# Substitutions in a minibinder against a Puniceispirillum GCN5-related N-acetyltransferase

Target sequence: MTEITTKRLILRQATSRDKSTLVREIGAWDVARWLTRVPYPYTEHHADEFLHIIKDQPFNINIFRQHKLIGGVVLTTDADTQSYELGYWLGASHWGHGYATEAARAFLDIVQKTLDATYIKASYITGNEASAHVLNKLGFQETGTEETYCLPRKKMVTCVTLRLATNI

Starting binder: GEVLVKRIIVEHGPFTFDFKFYRKGKRYVLKKNGEQIDILTKREYRRIVDVLNKAQKDNLLLQYVSPF

All structures and binding changes described here were computed, and none was observed experimentally.

## 1. I37L and L61F

The predicted affinity of the I37L/L61F variant came out ahead of the starting binder's. On the binder's fourth strand, I37 had rested against the target's L151, whereas leucine only grazed Y149 and L151. Position 61, in the second helix, made no steady contact before or after, so these contacts did not explain the gain. This design became the reference.

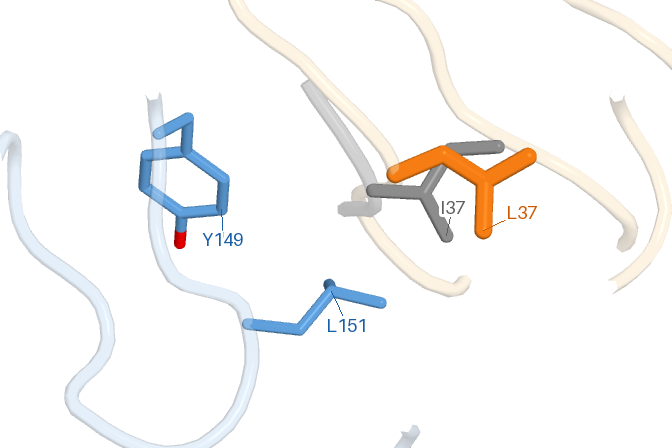
I37L near the target's Y149 and L151, with the old side chain gray, the new one orange and target residues blue. Each close-up shows one of several predicted models, with close polar atoms joined by dashes; the text follows the consensus of the predictions, so the two can differ.

## 2. L37I and N59R

Consider L37I with N59R, which left predicted binding about the same. Isoleucine regained the target's L151, and in the second helix R59 turned a simple contact with the target's D56 into a salt bridge. Both looked favorable, yet together they brought no clear advantage, and the reference stayed.

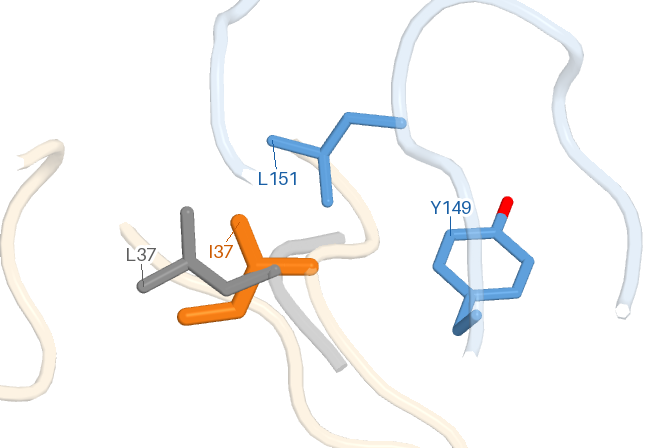
L37I beside the target's Y149 and L151.

## 3. F15R and S66Y

According to the model, F15R with S66Y greatly decreased binding. On the second strand, F15 had lain against the target's H45, D48, E49 and H52, while loop residue S66 had only brushed the target. The variant could not be placed confidently. Losing a flat aromatic face or crowding the loop could each have been responsible.

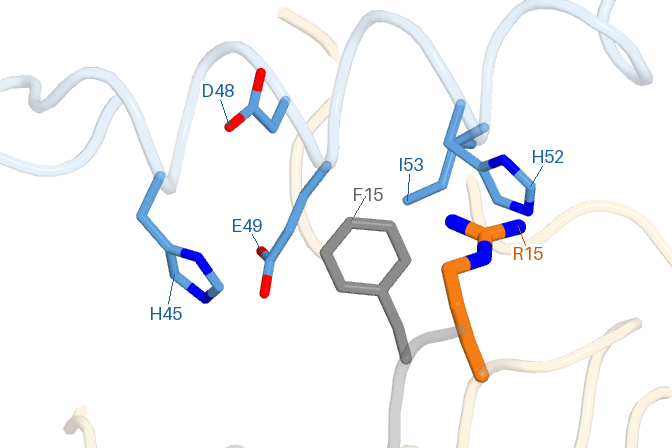
F15R with the target's H45, D48, E49, H52 and I53.

## 4. L52P and F68Y

The modelled interaction between the target and the L52P/F68Y variant benefited greatly. The C-terminal F68 had sat among the target's I26, V38, V74 and W89, with a backbone hydrogen bond to Y42. Tyrosine settled against L35, V38 and W89, and the backbone bond moved to W89.

The binder's loop position 52 had no steady target contact either way, though proline may have stiffened the loop. Neither substitution could be credited alone, and both entered the reference.

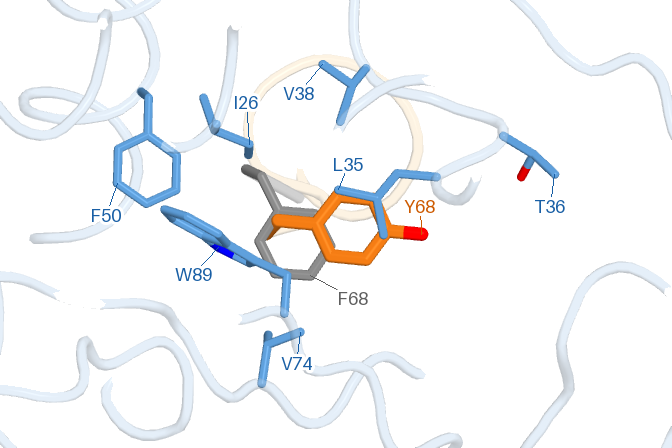
F68Y among the target's I26, L35, T36, V38, F50, V74 and W89.

## 5. L37E and D38E

With L37E and D38E engineered into the binder, the target was predicted to find it a much looser partner. L37 had lightly touched the target's Y149 and L151, and D38 had formed a salt bridge with its R37. No reliable pose emerged. A new charge beside hydrophobic residues may have been costly, as may lengthening the neighboring acid.

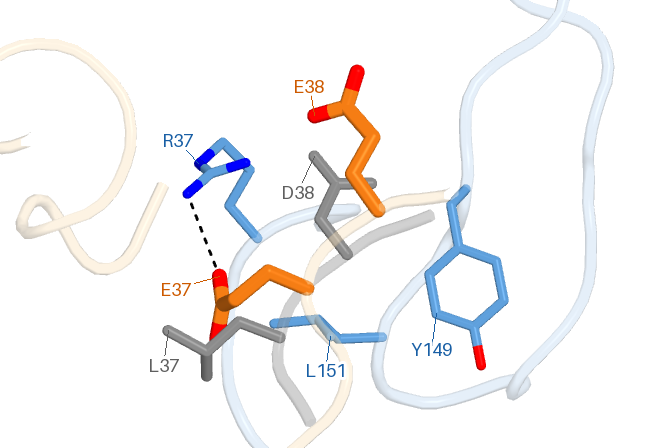
L37E and D38E near the target's R37, Y149 and L151.

## 6. Q63E and V65I

The computed affinity of the Q63E/V65I variant fell far behind the reference's. In the second helix, Q63 had skimmed the target's R37 and T77. Glutamate formed a salt bridge with R37 but also came close to the target's D78, where repulsion may have outweighed that gain. I65 kept valine's contact with the target's I53 but lost E49, and the binder's H12 and F17 both slipped off I53.

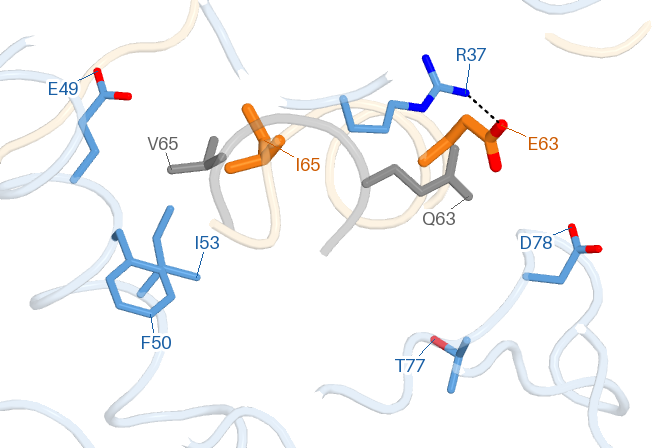
Q63E and V65I with the target's R37, E49, F50, I53, T77 and D78.

## 7. E35D and Q36W

Consider E35D with Q36W, which sharply worsened predicted binding. On the fourth strand, E35 had hydrogen-bonded to the target's H46, and Q36 to its Y149. The shorter aspartate made no steady contact, and tryptophan leaned on Y149 without the bond. Aromatic bulk apparently could not make up for two lost polar links.

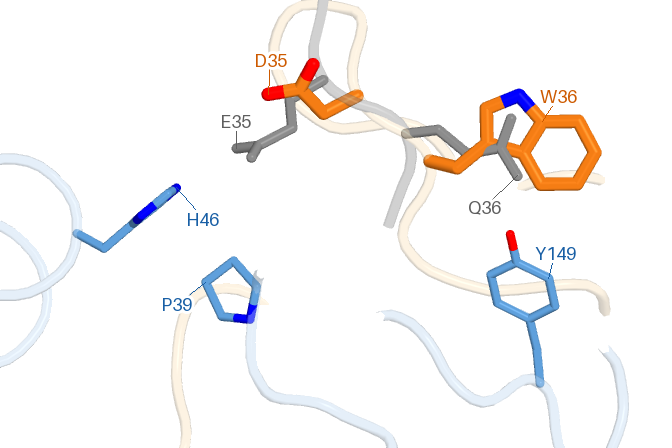
E35D and Q36W near the target's P39, H46 and Y149.

## 8. F61L and V65I

According to the model, F61L with V65I increased binding. F61, which by then touched the target's I53, reverted to a leucine with no steady contact, while I65 covered E49 and I53 as valine had. The binder's R47 gained a salt bridge to the target's D78, and Q63 gained a hydrogen bond to the T77 backbone, suggesting a better-seated helix.

Both substitutions joined the reference. Their success also made Q63E the likelier culprit in design 6.

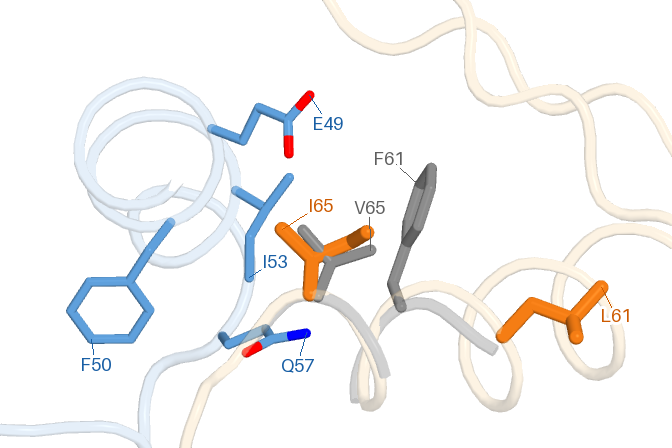
F61L and V65I with the target's E49, F50, I53 and Q57.

## 9. R47N and I65T

The predicted interaction between the target and the R47N/I65T variant suffered. From the first helix, R47 had formed salt bridges with the target's D78 and D80, whereas neutral asparagine merely touched D80. The smaller, more polar T65 held the target's I53 but let go of E49. Either loss could have accounted for the decline.

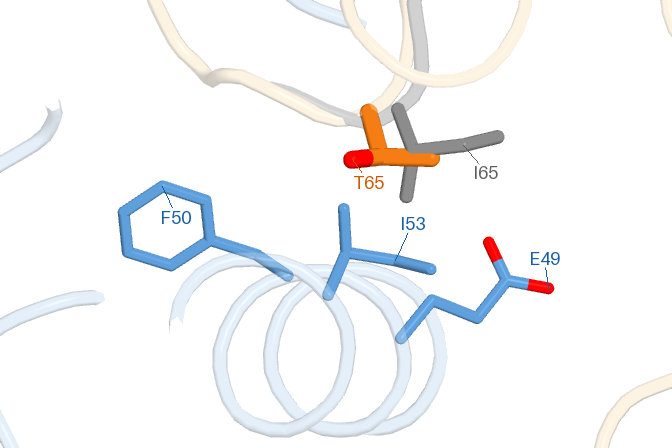
I65T beside the target's E49, F50 and I53.

## 10. Y64E and I65R

Given Y64E and I65R, the binder was expected to be a far looser partner for the target. Y64 had lain against the target's R37, and I65 against E49 and I53. Although each new charge had an opposite charge nearby, the model found no convincing pose. This end of the second helix probably depended more on close nonpolar contact than on charge pairing.

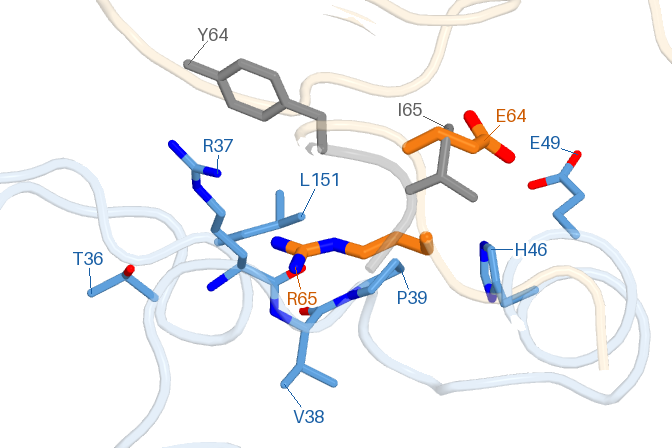
Y64E and I65R laid onto the earlier design's pose, with the target's T36, R37, V38, P39, H46, E49 and L151.

## 11. F15Y and I65V

The predicted affinity of the F15Y/I65V variant came out roughly even with the reference's. Tyrosine kept phenylalanine's contacts with the target's E49 and H52, losing D48, and valine still reached E49 and I53. Preserving an aromatic ring and a branched hydrophobic side chain seemed sufficient, though the two effects might have offset each other. The reference was retained.

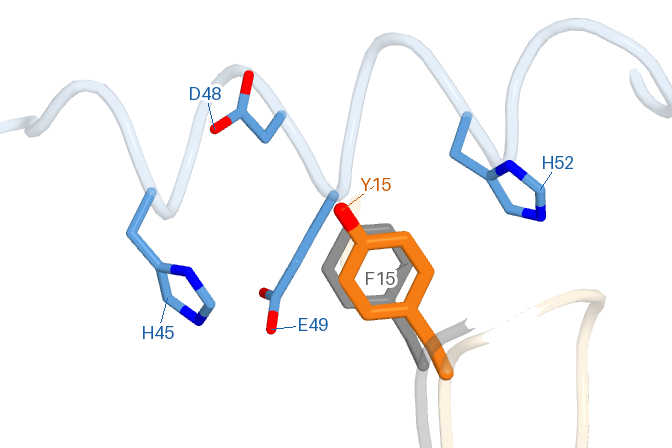
F15Y with the target's H45, D48, E49 and H52.

## 12. I65G and P67S

Consider I65G with P67S, which made computed binding much worse. Glycine gave up the target's E49 and I53. P67 had nestled among the target's I26, V38, Y42 and F50, and serine replaced all this with a backbone hydrogen bond to N60. The binder's Y68 also shifted, losing F50 and its bond to N60. The tail had likely lost both hydrophobic surface and rigidity.

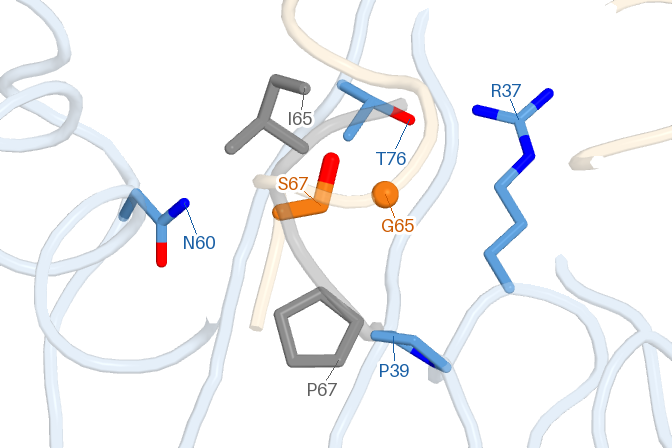
I65G and P67S, with the old binder laid onto the new pose, near the target's R37, P39, N60 and T76.

## 13. F17L and E35N

According to the model, F17L with E35N decreased binding. On the second strand, F17 had pressed against the target's E49 and I53, which leucine scarcely reached. Asparagine lost E35's hydrogen bond to the target's H46, as aspartate had, suggesting that the contact needed glutamate's length.

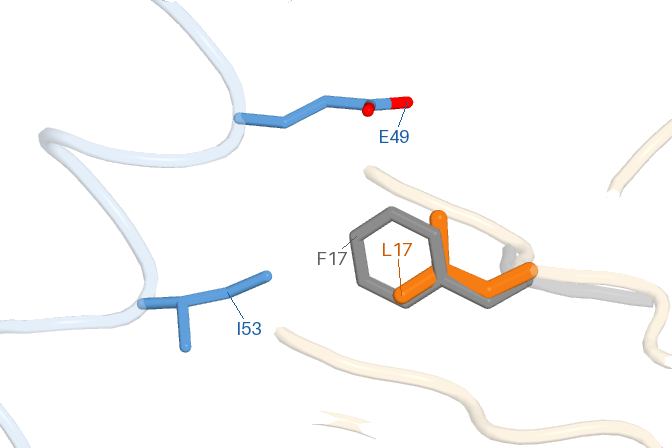
F17L beside the target's E49 and I53.

## 14. F17L and K32L

The modelled interaction between the target and the F17L/K32L variant suffered badly. L17 only grazed the target's E49, and L32 on the third strand abandoned lysine's salt bridge to that same residue. Since this design shared F17L with the previous one, the steeper drop suggested that losing K32 cost more than losing E35.

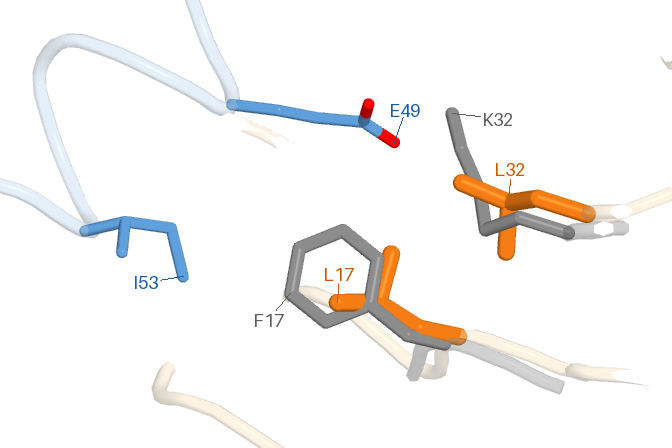
F17L and K32L near the target's E49 and I53.

## 15. H12D and R47Y

With H12D and R47Y built in, the target was predicted to find the binder a much looser partner. On the first strand, H12 had touched the target's H52 and I53 and hydrogen-bonded to D56, while R47 had paired with D78 and D80. The variant had no dependable pose. Plausibly, aspartate repelled D56 and tyrosine left the two other acids without a countercharge.

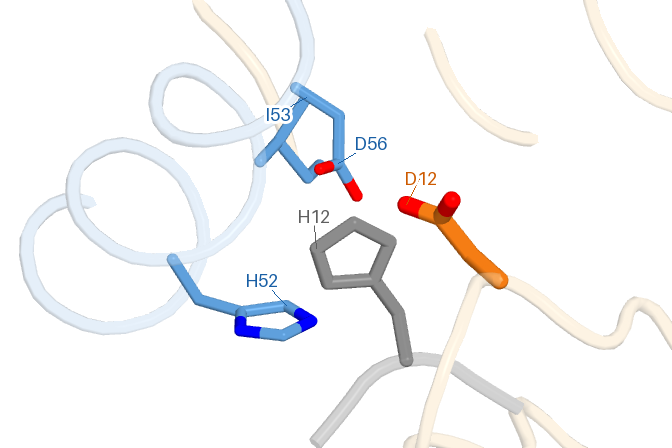
H12D with the target's H52, I53 and D56.

## 16. D38L and I39M

The computed affinity of the D38L/I39M variant came out behind the reference's. D38 had by then only brushed the target's Y149, and leucine added contact with R37. Methionine lay against Y149 as isoleucine had. However, the binder's Q36 lost its hydrogen bond to Y149 and R47 lost its bridge to D78, so the cost may have been indirect.

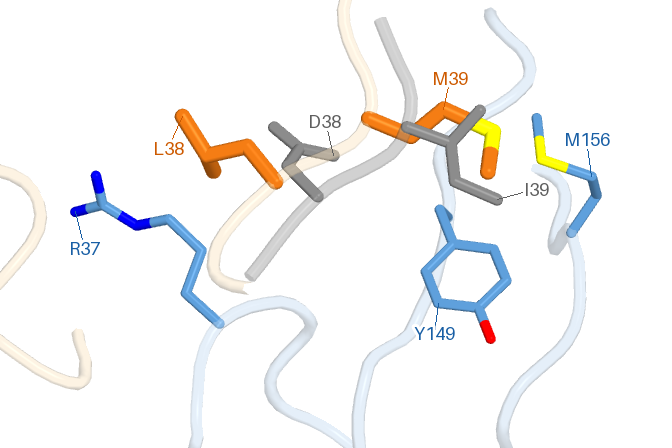
D38L and I39M near the target's R37, Y149 and M156.

## What this target wants from a binder

Design 8 was the best overall, with a confidently modelled interface and predicted binding far better than at the start. It carried I37L, L52P, V65I and F68Y.

Final binder: GEVLVKRIIVEHGPFTFDFKFYRKGKRYVLKKNGEQLDILTKREYRRIVDVPNKAQKDNLLLQYISPY

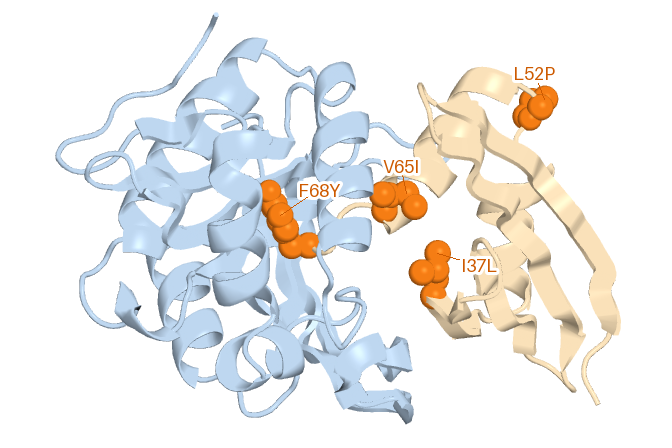
The final complex, with the target pale blue, the binder pale orange and side chains that differ from the start as orange spheres.

Substitutions always came in pairs, so preferences at single positions are inferences. Against the target helix bearing E49, H52 and I53, the predictions favored histidine at binder position 12, an aromatic ring at 15, phenylalanine at 17, and isoleucine or valine at 65. They favored a tail of P67 and Y68, with proline in a hydrophobic hollow and tyrosine against the target's F50, V74 and W89, hydrogen-bonding to N60 and N62.

Around these, they favored the binder's K32 facing the target's E49, R47 facing D78 and D80, E35 reaching H46, Q36 bonding to Y149 and a neutral Q63 beside T77. They disfavored new acids near the target's D56 or D78, new charges at binder positions 37, 64 and 65, and side chains too small to maintain the existing contacts.